Designing a minibinder against a Microgenomates metallopeptidase

The target is a metallopeptidase family protein from the Microgenomates group, possibly a single domain of it.

Target sequence: MPLVTDKEFKKLVSDALKDLPTYFKEKMENVEVVVEDWPSMEIAKGRLLLGLYQGIPKPKRGINYTMVLPDKITIFKGPIEFLSRGNENSIKSLVVDTVKHEIAHHFGISDARLRELKAK

The starting binder has 92 residues: DRRFARALERMQREAAARNDRMLQNLLQLLAVALARRHGIDFPPDDDDDDPGAHTVDDFDPDMLEYFLDAFRRRSPRLFRRLMRAIREAARQ

This is the structural model for those sequences.
Amino acid sequence: MPLVTDKEFKKLVSDALKDLPTYFKEKMENVEVVVEDWPSMEIAKGRLLLGLYQGIPKPKRGINYTMVLPDKITIFKGPIEFLSRGNENSIKSLVVDTVKHEIAHHFGISDARLRELKAK
Amino acid sequence: DRRFARALERMQREAAARNDRMLQNLLQLLAVALARRHGIDFPPDDDDDDPGAHTVDDFDPDMLEYFLDAFRRRSPRLFRRLMRAIREAARQ
């Protein structure tokens, strides 16, 4: 039995996104965030998959990017809920970490740069 | 271990027939973790990496027990089959 409802989980995701530093919020303007329960086995490949970004990293995008599918971050409720054991603070922390990881990867942001932005 | 891999494939087909992604994910995660713990050769090395994926590789013993309990509650039958397959493979 799930420890939080889909509605509760989506609120925690929304709250986590609101708490992102302004730099990340600005980078999210054209990124869709969705929640799914569990990944397909084709995507998970036997791993505990918390999140997945689908898109071309911004620094390397070509001139015709606007003609492809929108960038999307998928947050997987099942894996995150299991890893957090249903603790709401842990869920929020994992969502924040997952989104920051996907954004850093997408925009080619180094870990050092990421720490600088969080400090501001 | 060919025998373990075939047993797991049959269990995965059952989970897929039920259209139960949670069961599929838990079954695979637990099979890998338990095989590793018991020295069973499974799965083959996999170099396919998706840089856009955020995954967790390591489970502590408390987490493994938590996942096992959830899997058992979700399908007591597949839990028994998995544990039997692990025991059989570990005897070799």

The target's site comprises a loop around W38, the strand from L48 to Y53, a patch formed by F82, L83 and R85, and the helix bearing T98, H101, E102 and H105. Every structure and binding outcome here is computed, not measured. Each design makes swaps in the binder and is compared with the baseline, the best binder so far.

1. H54Y/M63W. The binder's strand residue H54 pairs with the target's L50 and G51, hydrogen-bonds to T98 and E102, and touches H101; M63, in the third helix, contacts L83. Predicted binding is about unchanged, and the baseline stays. Y54 keeps the backbone bonds and trades the T98 hydrogen bond for packing against L50 and D97, while W63 only grazes R85. Gains and losses may cancel.

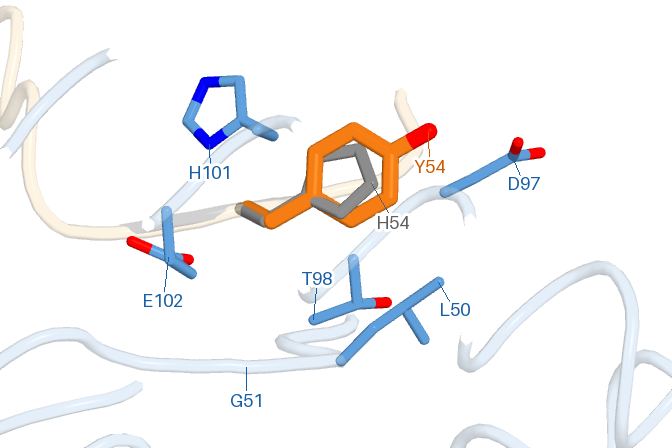
H54Y beside the target's L50, G51, T98 and H101, with the old side chain gray, the new one orange and target residues blue. Here and below, any dashes link polar atoms that lie close in one sampled model; some don't hold up in repeat predictions, and the text doesn't count them.

2. M22R/Q24M. In the binder's second helix, M22 lies against the target's W38 and F82, and Q24 against M41. The pair is predicted to weaken binding greatly and is dropped. No reliable complex emerges, so contacts cannot explain the result, although a charge between two aromatic rings is a plausible liability.

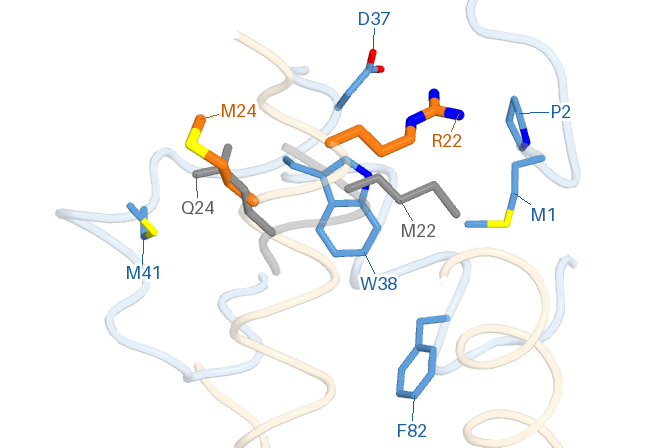
M22R/Q24M with the target's W38, M41 and F82.

3. R21G/P51N. Binder R21 runs along target residues W38 to S40 and hydrogen-bonds to the W38 backbone; P51, in a loop, meets H105. These swaps are expected to hurt and are not kept. G21 scarcely reaches W38, and N51 leaves H105 to brush L52 and Y53. Lost contact at either place could be responsible.

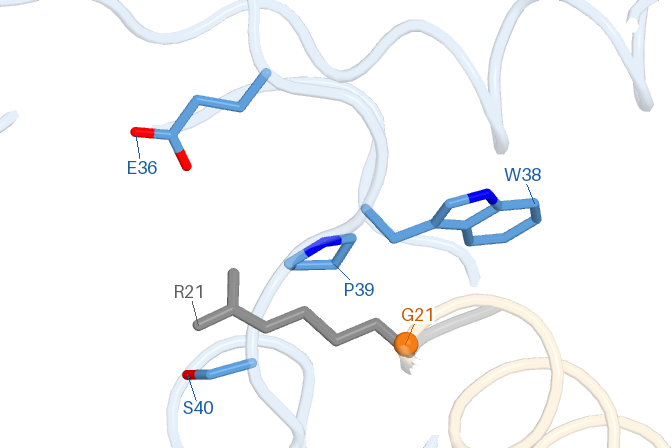
R21G near the target's W38, P39 and S40.

4. R21V/P51V. The same binder positions, facing the W38 loop and H105, now take valine. Predicted binding weakens, so the baseline stands. V51 preserves the H105 contacts, but V21 touches only W38 and cannot donate a side-chain hydrogen bond, which makes arginine's loss the likelier cause.

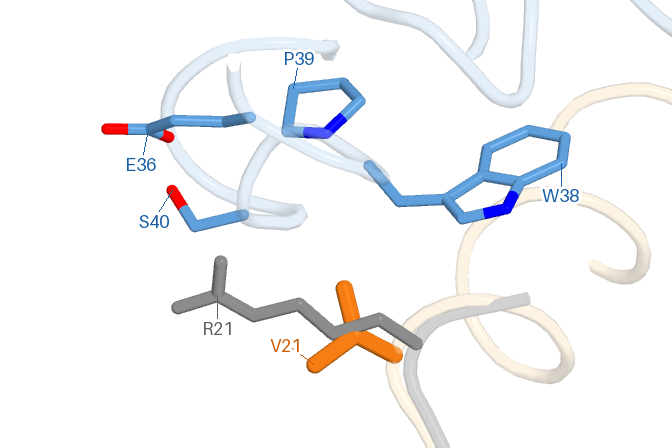
R21V near the target's W38, P39 and S40.

5. N25T/H54I. Binder N25 touches the target's W38 and M41 and hydrogen-bonds to the P39 backbone, while H54 links the target's strand to T98. The design is expected to hurt and is set aside. The binder shifts: T25 moves to L48, and I54 pairs with L48 instead of L50 and G51. Binder D50 also approaches the like-charged E102. The original polar contacts may help hold the strands in register.

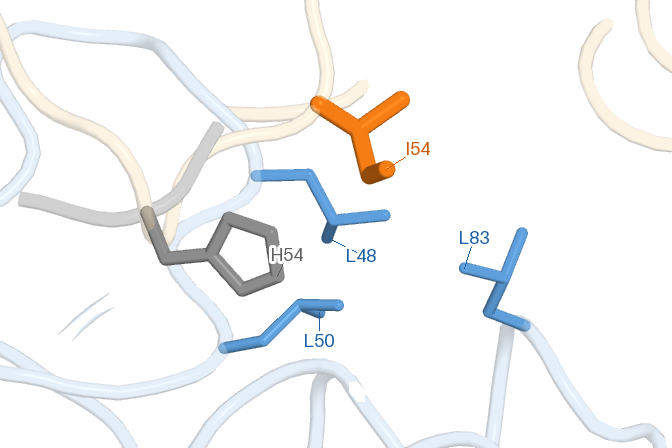
H54I with the target's L48, L50 and L83, the old binder superposed on the new pose.

6. M63E/F67L. In the binder's third helix, M63 contacts the target's L83, and F67 contacts L48 and F82. Little change in binding is predicted, and neither swap is adopted. E63 only skims L83 and R85, while L67 retains F82 but loses L48. An aromatic ring appears dispensable at 67.

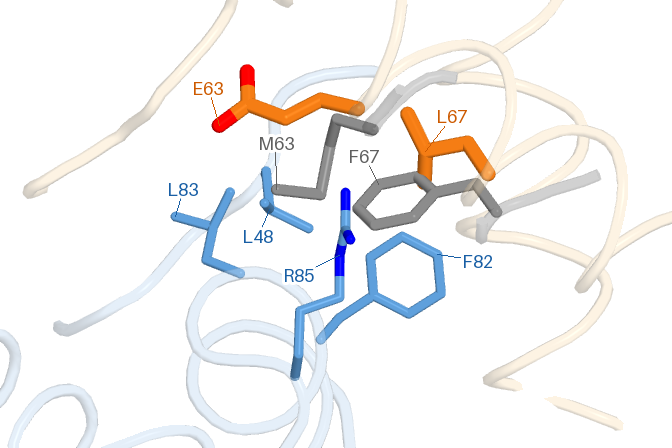
M63E/F67L among the target's L48, F82, L83 and R85.

7. R21K/Q28I. Binder R21 spans the target's W38 loop, and Q28 touches M41 and G46. Binding is predicted to weaken sharply, and the baseline holds. K21 keeps only W38 packing, and I28 only G46. Positive charge alone seems not to replace arginine's hydrogen-bonding group, though the branched I28 may share the cost.

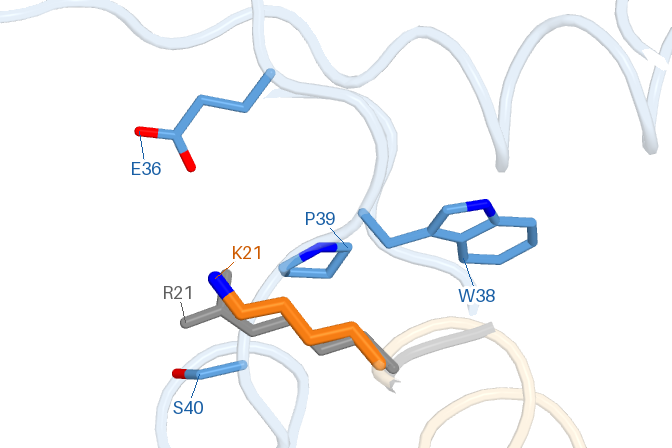
R21K beside the target's W38, P39 and S40.

8. L29I/F67L. Binder L29, in the second helix, rests against the target's R47 and L48, and F67 against L48 and F82. This pair is predicted to strengthen binding and becomes the baseline. I29 adds contact with G46, while L67 stays on F82. Isoleucine may fit the approach to the target's strand better, but neither swap is tested alone.

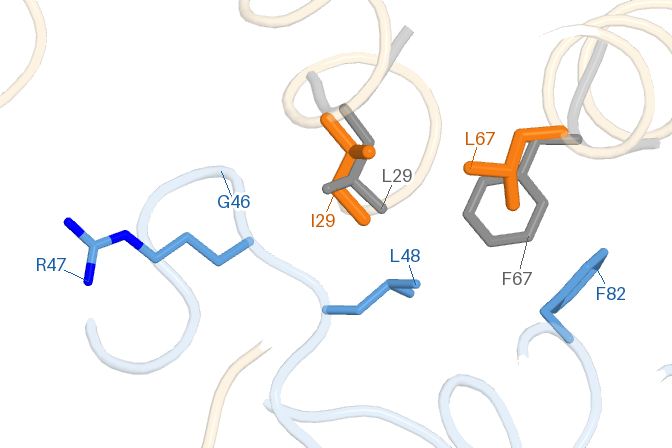
L29I/F67L with the target's G46, R47, L48 and F82.

9. D57S/A70L. The binder's loop residue D57 lightly touches the target's R47, and A70, in the third helix, sits against F82. The swaps are expected to hurt and are discarded. S57 makes no lasting contact, and L70 finds no partner beyond F82. Either lost attraction to R47 or crowding at F82 could explain this.

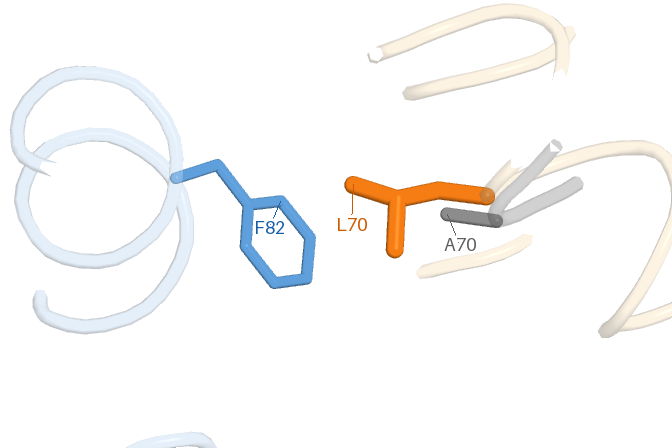
A70L against the target's F82.

10. R21M/I29S. Binder R21 bonds to the target's W38 backbone, and I29 covers G46 to L48. A large loss of binding is predicted, leaving the baseline in place. M21 merely touches W38, and S29 exchanges its packing for a hydrogen bond to the L48 backbone. Binder N25 gives up its P39 bond and M22 loses W38, suggesting that the helix has slipped.

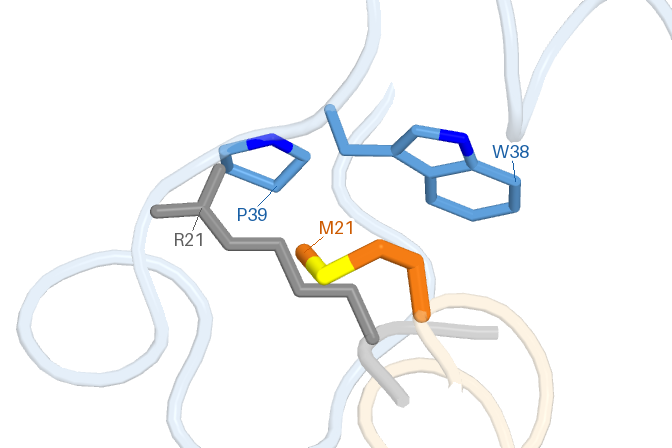
R21M near the target's W38 and P39, with the old binder superposed on the new pose.

11. T55A/D62E. T55, on the binder's strand, touches the target's R47 and L49; D62, in the third helix, hardly reaches R85. The design is expected to help and is carried forward as the baseline. A55 keeps both partners, E62 forms a salt bridge with R85, and binder L26 gains contact with F82. Glutamate's extra reach is a plausible reason, although alanine may contribute too.

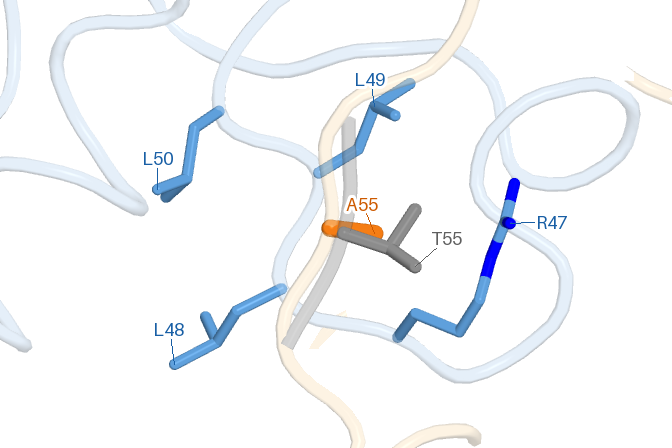
T55A alongside the target's R47 to L50.

12. Q28M/A55S. Binder Q28 now contacts the target's G46, and A55 lies against R47 and L49. Weaker binding is predicted, so both swaps are dropped. M28 turns to M41, while S55 keeps the same neighbors. Elsewhere, binder H54 loses its T98 hydrogen bond, I29 loses G46 and V56 loses L83, so the cost may be spread across the interface.

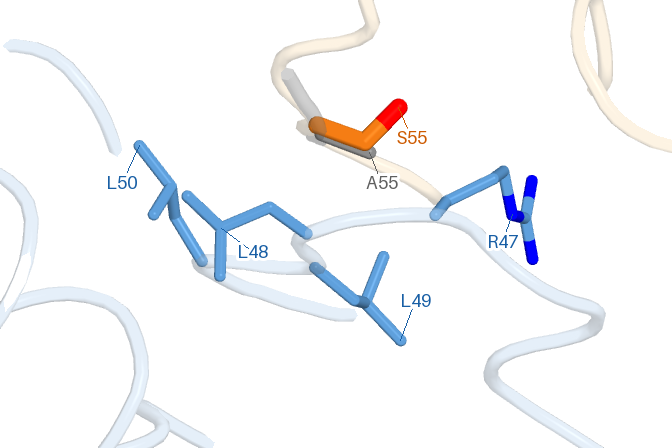
A55S alongside the target's R47 to L50.

13. V32A/M63E. Binder V32, in the second helix, brushes the target's G46, and M63 contacts L83. The pair is expected to hurt and is not retained. A32 loses steady contact, E63 only skims L83 and R85, and binder I29 and V56 lose G46 and L83 respectively. M63E was tolerated in design 6, so the cause may be V32A or the changed surroundings, which now include another glutamate at 62.

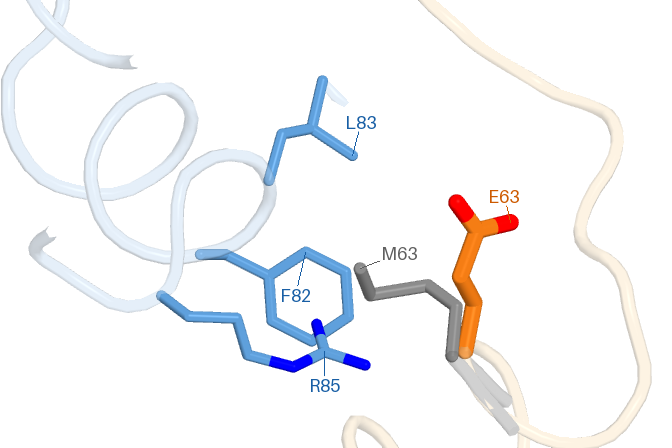
M63E near the target's F82, L83 and R85.

14. G52V/H54K. The binder's loop residue G52 pairs backbone to backbone with the target's Y53, just ahead of H54's pairing with L50 and G51. These swaps are predicted to weaken binding severely and are rejected. The complex cannot be modelled with confidence. Valine may restrict a backbone shape that glycine allows, or lysine may suit the site poorly.

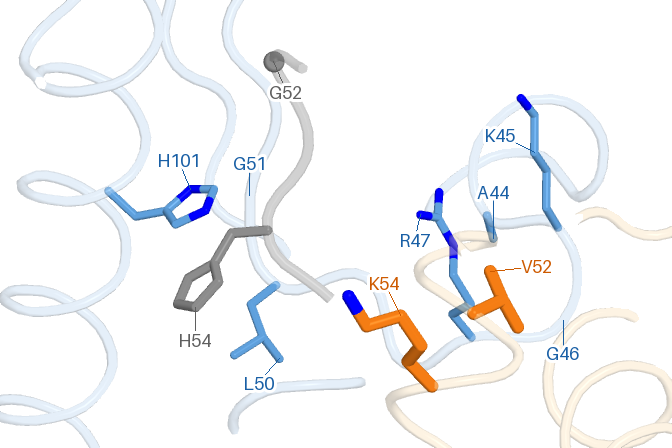
G52V/H54K with the target's R47, L50, G51 and H101, the variant superposed on the earlier pose.

15. M22R/L26Q. In the binder's second helix, M22 and L26 both contact the target's F82, and M22 also reaches W38. Predicted binding falls, and the baseline remains. R22 keeps only W38, while Q26 scarcely meets F82. Together with design 2, this suggests that the aromatic surface prefers nonpolar partners.

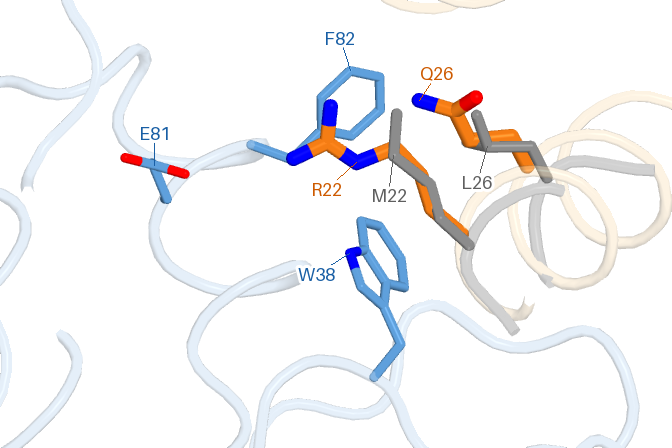
M22R/L26Q near the target's W38 and F82.

16. M63F/L67K. Binder M63 rests against the target's L83, and L67 against F82. The swaps are expected to hurt considerably and are abandoned. F63 spreads over F82, L83 and R85, and K67 still touches F82, but binder M22 loses F82 and D57 loses R47. Since bulky tryptophan was tolerated at 63, a charge in this hydrophobic cluster is the likelier problem.

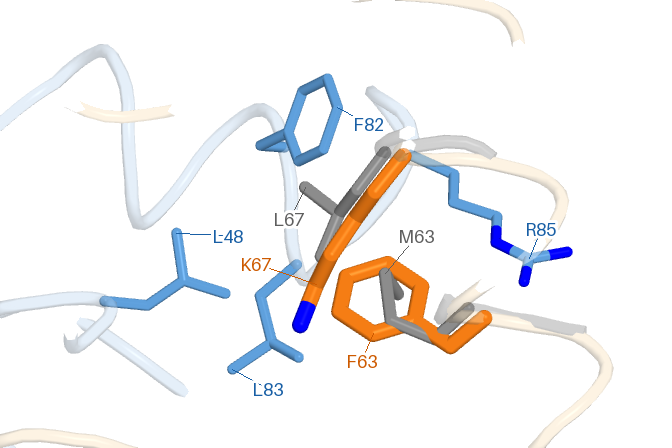
M63F/L67K among the target's L48, F82, L83 and R85.

17. R21Y/H54S. Binder R21 lines the target's W38 loop, and H54 rests against T98 and H101. This design is predicted to weaken binding and is not adopted. Y21 touches only S40. S54 keeps its strand pairing and hydrogen-bonds to H101 and E102, but loses histidine's packing, and binder G52 separates from Y53. The new bonds apparently do not repay these losses.

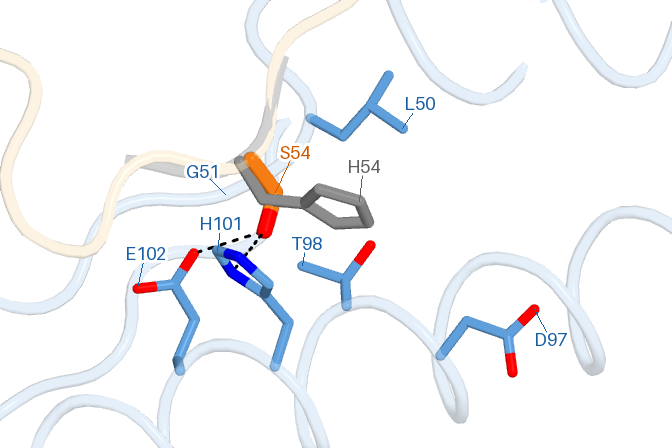
H54S beside the target's L50, G51, T98, H101 and E102.

The best binder overall is design 11, which carries L29I/T55A/D62E/F67L. It has a confidently modelled interface and is predicted to bind better than the starting design.

Final sequence: DRRFARALERMQREAAARNDRMLQNLLQILAVALARRHGIDFPPDDDDDDPGAHAVDDFDPEMLEYLLDAFRRRSPRLFRRLMRAIREAARQ

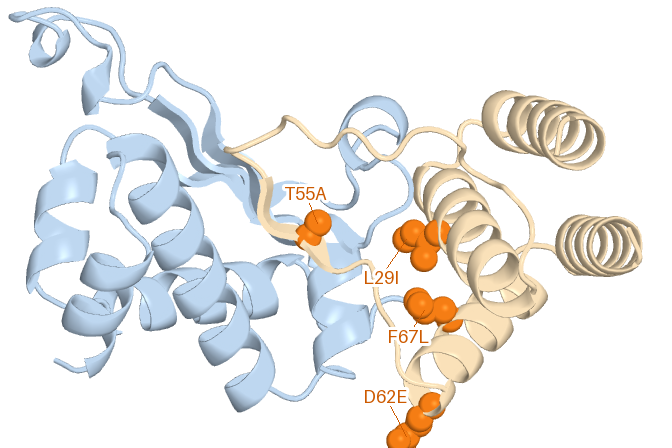
The final complex, with the target pale blue, the binder pale orange and side chains that differ from the start as orange spheres.

Because the swaps come in pairs, the preferences at individual positions are inferences. At the target's W38 loop, the predictions favor binder R21 and N25, whose side chains hydrogen-bond to exposed backbone; every design replacing either is predicted to bind worse. Along the target's strand, they favor backbone pairing through binder G52, H54 and V56, with histidine or perhaps tyrosine at 54, alanine at 55 and isoleucine at 29. Around the target's F82 and L83, they favor nonpolar binder residues M22, L26, M63 and L67, with a small A70, although 63 tolerates some variety. Acidic side chains suit the target's flanking arginines, with binder E62 reaching R85 and D57 near R47.

The changes to avoid are those that bring charged or polar groups against F82, remove the hydrogen bonds to the W38 loop, strip the packing from position 29 or disturb the strand pairing.